Biochemist: The target is a DUF47 family protein from the Asgard group: MSRNEDLDLEEDITLLISKVLASIREQIQWVVAIESGPVAPEVDKMLAQFDERNDYHSIVLHQRVITNKTDGLNPRELQLFISSYDLIIRLLNKLGHRLGLVMLEDWINEHLNNLLESLDHAFQLVENIVDPTESCSASDALKDVMKVQHDSEHAHLKFLRKLYSVDRGARILTQAEAIDLTIMEAIDQTSRLAQRSLVLFKNSSNTV

The starting nanobody, numbered sequentially along the chain, is: EVQLVESGGGLVQAGGSLRLSCVASGIDIKDYSIAWYRQPPGNERDWVATIFGDLTVYADSVKGRFTVSRDNAKNTLYLQMNSLEPEDTATYYCWDERNKIWGQGTLVTVSS

The two are predicted to dock like this:
Amino acid sequence: MSRNEDLDLEEDITLLISKVLASIREQIQWVVAIESGPVAPEVDKMLAQFDERNDYHSIVLHQRVITNKTDGLNPRELQLFISSYDLIIRLLNKLGHRLGLVMLEDWINEHLNNLLESLDHAFQLVENIVDPTESCSASDALKDVMKVQHDSEHAHLKFLRKLYSVDRGARILTQAEAIDLTIMEAIDQTSRLAQRSLVLFKNSSNTV
Amino acid sequence: EVQLVESGGGLVQAGGSLRLSCVASGIDIKDYSIAWYRQPPGNERDWVATIFGDLTVYADSVKGRFTVSRDNAKNTLYLQMNSLEPEDTATYYCWDERNKIWGQGTLVTVSS
């Protein structure tokens, strides 16, 4: 039985980190897939499933830090990395609860979905820093994450200009801006996670 | 153009089993959150179960009796219904949460 959290996992730490990141990215992709869906027991149940898996992964990684079984990774940097992705998980949970509370105009949904796709892409680039390919250096991946962050900031500003250009009800404005800002924060935290990943793996990509 | 087509409904005795199918076109169901809903006669549609990736969630009224599965090669979602009760009598629908598309439904009647 492979679920004794204190005793079971002597797996390579890089594989564990990759599983954690894949789990978080699957949650991002679920948020993309549900868009402005209904607020129902379904959302709470799905988020609980993601939480159970994410909590298990976080506990395992914390145990590796505590026992200094980090396979050469700096334990302090690993702890900072864990704290960084925990922020992203909390933002994804907030997004899951906020989607579908108010019906939004198609152009608003298009903007929000584009930001979610940018978040997904930024997170994929973090995965590339942790598990690099021959074609992408860790430094290039970080540069690309920063470009996604900057492009998203421009899209956000254009969105706000259009959102406030016409009188809308307070429910629409509050919902739309809350979701937009939460995604923007998740993108920002993903860029910070990319920076933490680079430090944690010390440019372990095949180009550094 | 997303389409969902349910099938496999019919008449079954209480305690029996039935497997429903939902065939999707216009999307790749592995990338979407797809749900089963049911509408009892004269009532609102009730959420039954949802699948996304490897995760499945169920309404409390069906947990332990119903199982959702997916065949990605056939682009098909399944609902295995066991230990059926007369209260499970309903028209069963697939729902694509992102595109907001319902299937046409398939009727399940559970006789006592």

All structures here are computed, so every effect on binding is a prediction rather than a measurement.

What do R98A and K100E do in the nanobody's CDR3?

Structural biologist: They are expected to reduce affinity sharply. Arg98 rests on target Ala33, shares a backbone hydrogen bond with it and forms a salt bridge with target Glu117, while Lys100 hydrogen-bonds to the backbone of target Ser36. The variant has no reliable placement. Losing two positive charges near an acidic surface may be why.

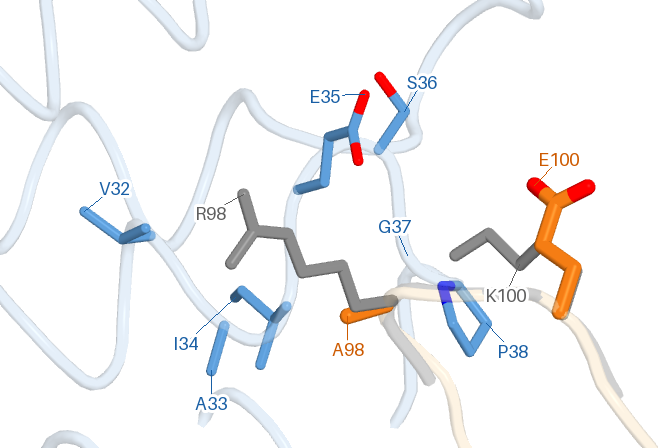
R98A and K100E overlaid on the earlier pose near target Ala33 and Ser36, with old side chains gray, new ones orange and target residues blue. These views use one predicted model apiece and draw its polar contacts as dashes; only those that persist from model to model count as bonds in the text.

Biochemist: What about F52K and V57D in CDR2, with K100N?

Structural biologist: Binding is far less likely, by the model, and no convincing complex forms. Phe52 lies against target Glu26, Gln29 and Trp30, and Val57 against target Lys45 and Met46. Charges probably suit these partly greasy surfaces poorly, though Lys100 changes too. The starting design remains the baseline.

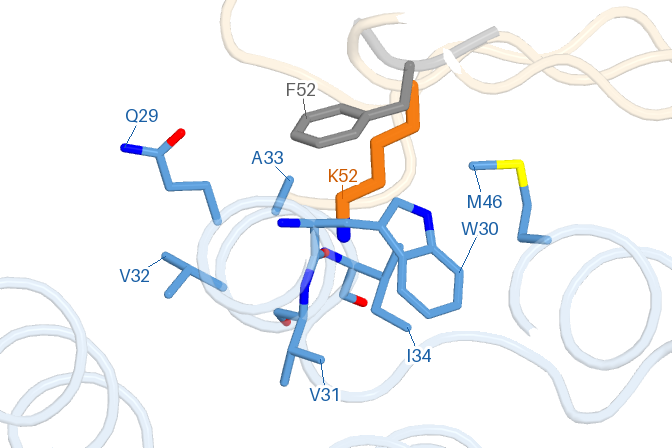
F52K overlaid on the earlier pose near target Gln29, Trp30 and Met46.

Biochemist: And S33L in CDR1, with T50H and F52H in CDR2?

Structural biologist: A large drop in affinity is expected. Ser33 only grazes the target, but Thr50 hydrogen-bonds to target Glu42 and Phe52 covers target Trp30. Histidines might disturb both fits, but without a dependable pose I cannot separate the three substitutions.

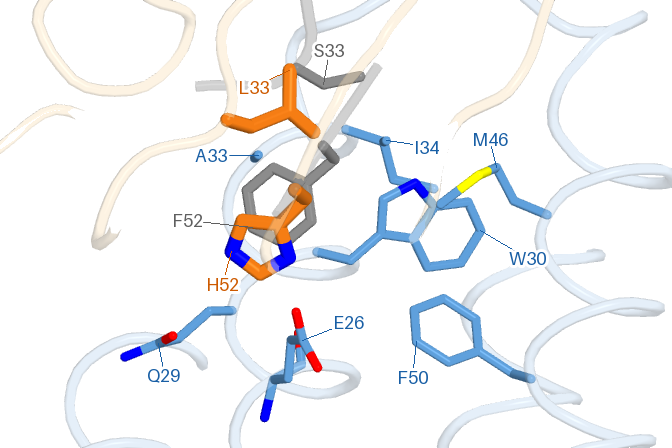
F52H and S33L near target Gln29, Trp30 and Ala33.

Biochemist: How does E97Q fare in CDR3?

Structural biologist: It is expected to enhance affinity. Glu97 sits close to target Glu42, negative against negative. Glutamine keeps the shape without the charge, plausibly relieving repulsion, and settles against target Ile34. The binder's Val57 also gains contact with Glu42. This becomes the baseline.

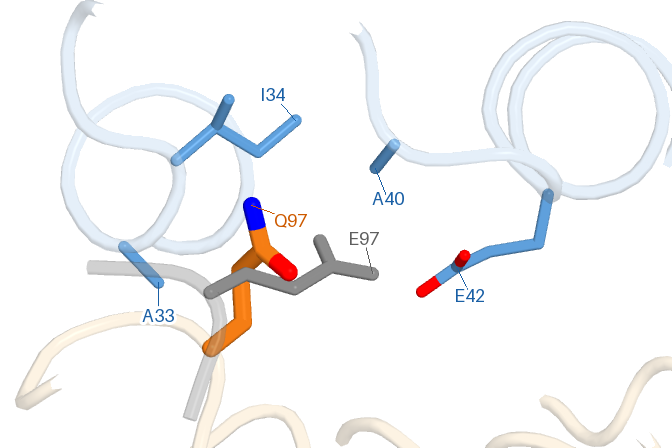
E97Q near target Ile34 and Glu42.

Biochemist: What happens with S33Y in CDR1 and G53Y in CDR2?

Structural biologist: By the model, this design is more likely to bind. Both small residues hardly reach the target. Tyr33 now contacts target Trp30, Ala33 and Glu42 and hydrogen-bonds to Glu42. Tyr53 leans on target Glu26, while Phe52 trades Glu26 for target Met46. The rings seem to fill unused space, and both join the baseline, with the credit shared.

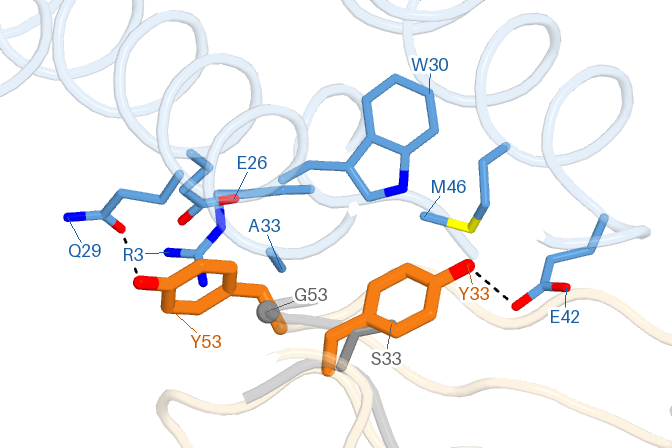
S33Y and G53Y near target Glu26, Trp30 and Glu42.

Biochemist: Suppose the next step combines Y33V, I34M and Q97E.

Structural biologist: Expected affinity is about unchanged, so the baseline stays. Val33 keeps target Trp30 and Ala33 but loses Glu42, and Glu97 restores the like-charge pairing. Binder residue 34 makes no lasting contact either way. New contacts, from Arg98 to target Val32 and from Lys100 to the Ala33 backbone, may compensate.

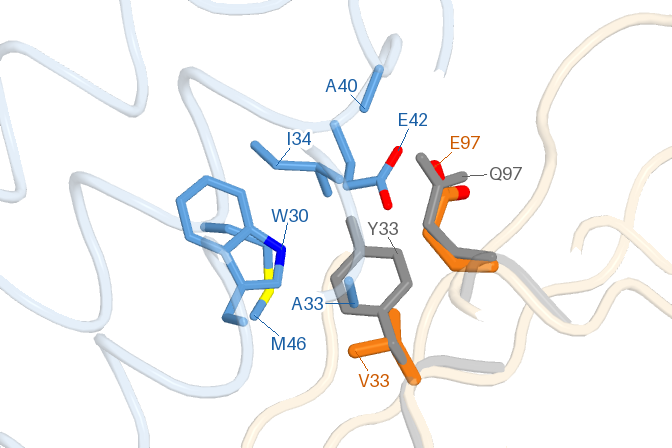
Y33V and Q97E near target Trp30, Ala33 and Glu42.

Biochemist: What about D28S and Y32L in CDR1, with R98N?

Structural biologist: Together they are expected to enhance affinity, and all three enter the baseline. The contacts do not explain it. Binder positions 28 and 32 have no persistent target partner before or after, and Arg98 by now only brushes target Ala33, as does Asn98.

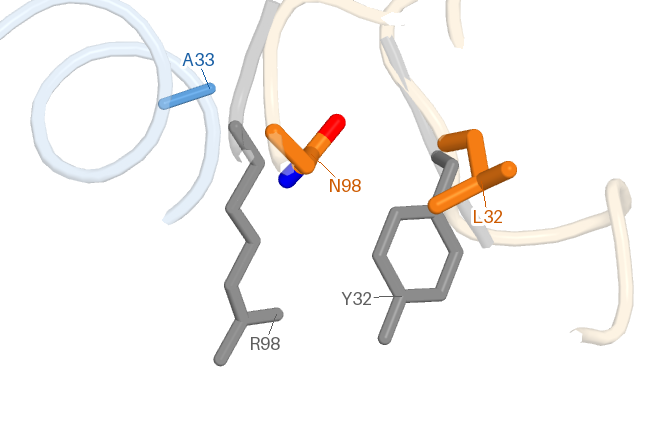
R98N and Y32L, with target Ala33.

Biochemist: And Y53R with K100L?

Structural biologist: That pair is much less likely to bind, by the model. In this baseline, Tyr53 lies on target Glu26 and hydrogen-bonds to target Gln29, while Lys100 touches target Ser36. The variant finds no trustworthy pose, and this step alone cannot say which substitution is responsible.

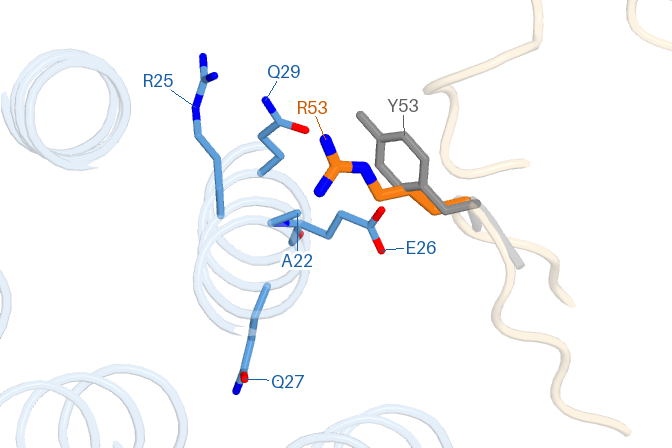
Y53R overlaid on the earlier pose near target Glu26 and Gln29.

Biochemist: How about V57R, Q97A and K100T?

Structural biologist: These are expected to reduce affinity greatly, and the placement becomes uncertain. Val57 nestles among target Glu42, Lys45, Met46 and Gln49, where arginine could be crowded or repelled by Lys45. Alanine also cannot reproduce the side-chain hydrogen bonding available to Gln97, which bonds to the backbone of target Pro38, and Lys100 is lost too.

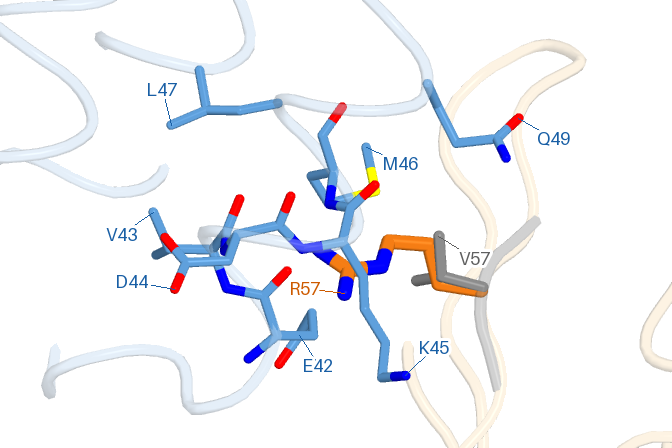
V57R overlaid on the earlier pose near target Glu42, Lys45 and Met46.

Biochemist: What does V57Y do alongside K100H?

Structural biologist: The model makes binding far less likely, with no settled pose. Tyrosine may be too bulky for valine's niche beside target Lys45 and Met46, or histidine may be a poor replacement for lysine at target Ser36.

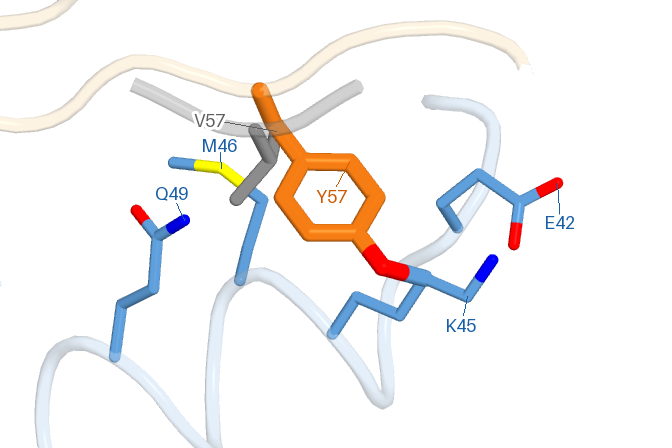
V57Y near target Lys45, Met46 and Gln49.

Biochemist: And Y33D by itself?

Structural biologist: Expected affinity falls steeply, and no credible complex remains. Tyr33 now spans target Trp30, Glu42 and Met46 and hydrogen-bonds to Glu42. Since serine and valine are accommodated here in earlier designs, I suspect the negative charge beside Glu42 matters more than the missing ring.

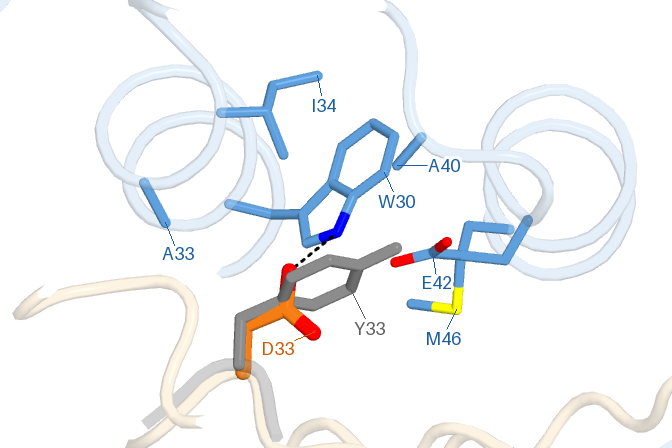
Y33D near target Trp30, Glu42 and Met46.

Biochemist: What about Y33L, V57Q and N98Y?

Structural biologist: This variant is far less likely to bind, by the model. Leucine cannot make Tyr33's hydrogen bond to target Glu42, glutamine puts a longer polar group by target Met46, and tyrosine adds bulk where Asn98 skims target Ala33. With the pose unresolved, any could contribute.

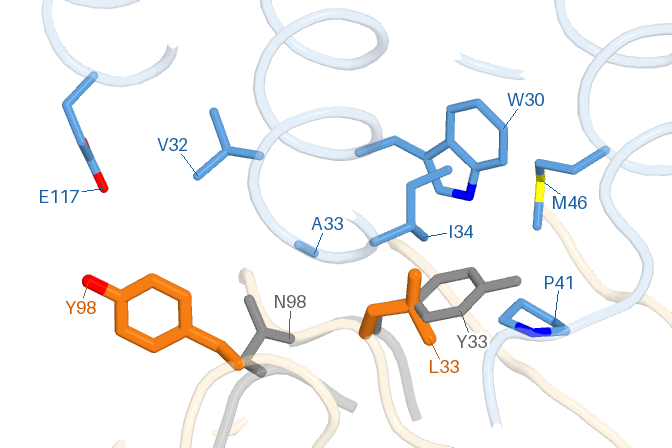
Y33L and N98Y near target Trp30, Ala33 and Met46.

Biochemist: What follows from Y53N?

Structural biologist: It is expected to reduce affinity. Asn53 touches and hydrogen-bonds to target Glu26 but lacks tyrosine's bond to Gln29, perhaps being too short. Tyr33 exchanges its packing on target Glu42 and Met46 for Ile34 and a hydrogen bond to Trp30, and the binder's Leu55 loses target Gln49.

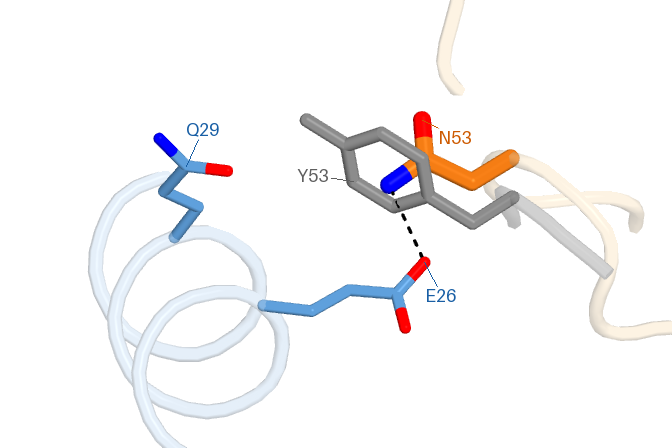
Y53N near target Glu26 and Gln29.

Biochemist: And T50D?

Structural biologist: A large loss of affinity is expected. Thr50 packs against target Glu42 and hydrogen-bonds to it, whereas Asp50 scarcely meets it, probably because the carboxylates repel. Tyr33 loses Glu42 too, and framework Trp47 loses target Pro41. New contacts with target Ile34 and Val39 evidently do not compensate.

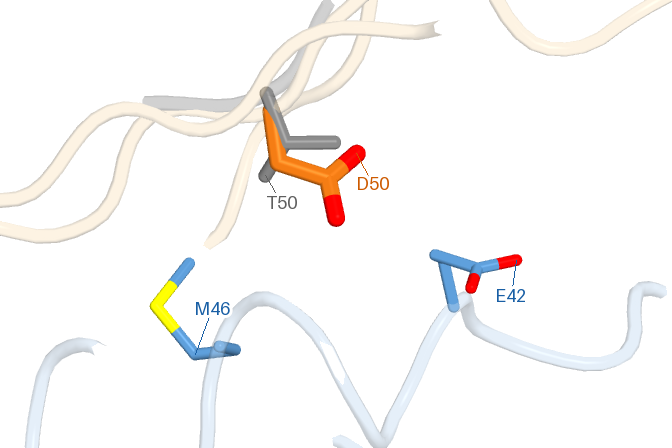
T50D near target Glu42 and Met46.

Biochemist: What does Y58M change in CDR2?

Structural biologist: Expected affinity holds roughly level, and the baseline keeps tyrosine. Either side chain only glances off target Lys45, so there seems little to gain or lose.

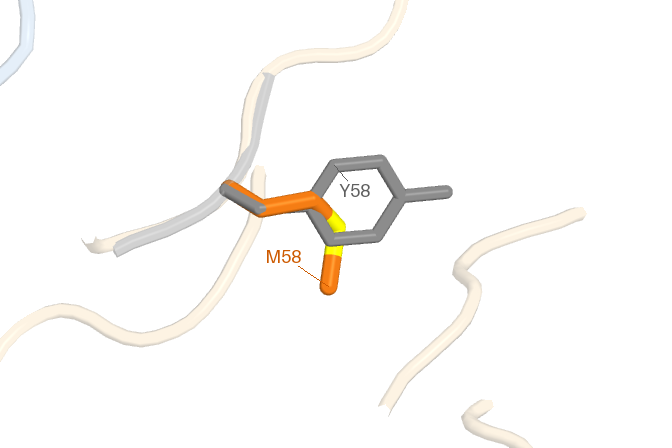
Y58M, with no target residue close enough to be drawn.

Biochemist: How do L32N, Y53R and L55I fare together?

Structural biologist: Binding is about as likely as before, by the model, so the baseline stands. Arg53 retains tyrosine's contacts with target Glu26 and Gln29 and adds a salt bridge to Glu26. Ile55 matches leucine's contacts, Asn32 stays clear of the target, and Gln97 loses target Ala33. That arginine fits here points toward K100L as the problem in the earlier pair, without proving it.

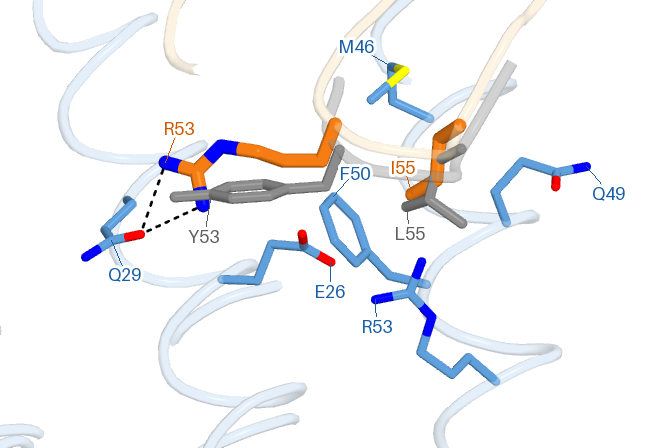
L55I and Y53R near target Glu26, Gln29, Met46 and Phe50.

Biochemist: And L55I alone?

Structural biologist: No real change in affinity is expected, and leucine stays. Both isomers cover target Met46, Gln49 and Phe50, suggesting this largely hydrophobic patch accepts either shape. Gln97 again loses target Ala33.

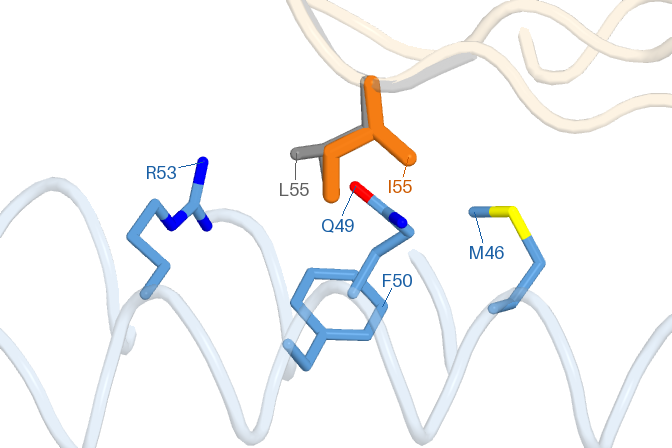
L55I near target Met46, Gln49 and Phe50.

Biochemist: Which design comes out best overall?

Structural biologist: The baseline carrying D28S, Y32L, S33Y, G53Y, E97Q and R98N. By the model, it is far more likely to bind than the starting design, and its interface is confidently predicted.

Its sequence is: EVQLVESGGGLVQAGGSLRLSCVASGISIKDLYIAWYRQPPGNERDWVATIFYDLTVYADSVKGRFTVSRDNAKNTLYLQMNSLEPEDTATYYCWDQNNKIWGQGTLVTVSS

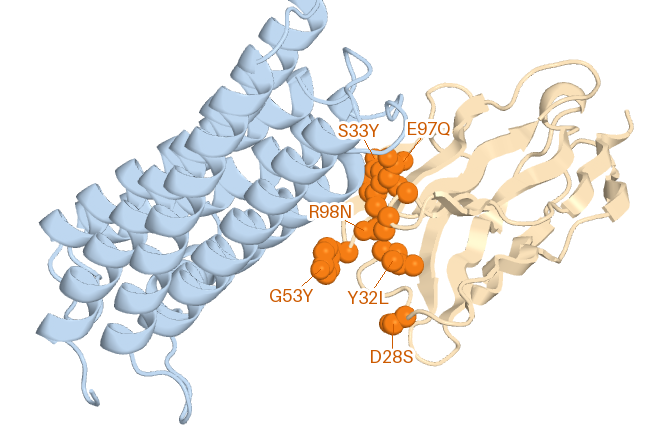
The final complex, with the target pale blue, the binder pale orange and side chains that differ from the start as orange spheres.

Biochemist: So what does this target want from a binder?

Structural biologist: The predictions favor uncharged hydrogen-bonding partners around target Glu42, namely Tyr33 and Thr50, with neutral Gln97 nearby. They favor nonpolar cover for the helical surface around target Trp30, Met46 and Phe50, supplied by Phe52, leucine or isoleucine at 55, and compact Val57. Position 53 seems to need the reach of tyrosine or arginine to engage both target Glu26 and Gln29.

In the framework, Trp47 lies against target Pro41, Glu42 and Lys45, and Asp60 forms a salt bridge with Lys45. In CDR3, Trp95 and Gln97 meet target Pro38, and Lys100 meets Ser36.

Above all, the predictions argue against aspartate at binder positions 33 and 50, beside target Glu42. Replacing Phe52, Val57 or Lys100 also looks risky, although none is ever changed alone.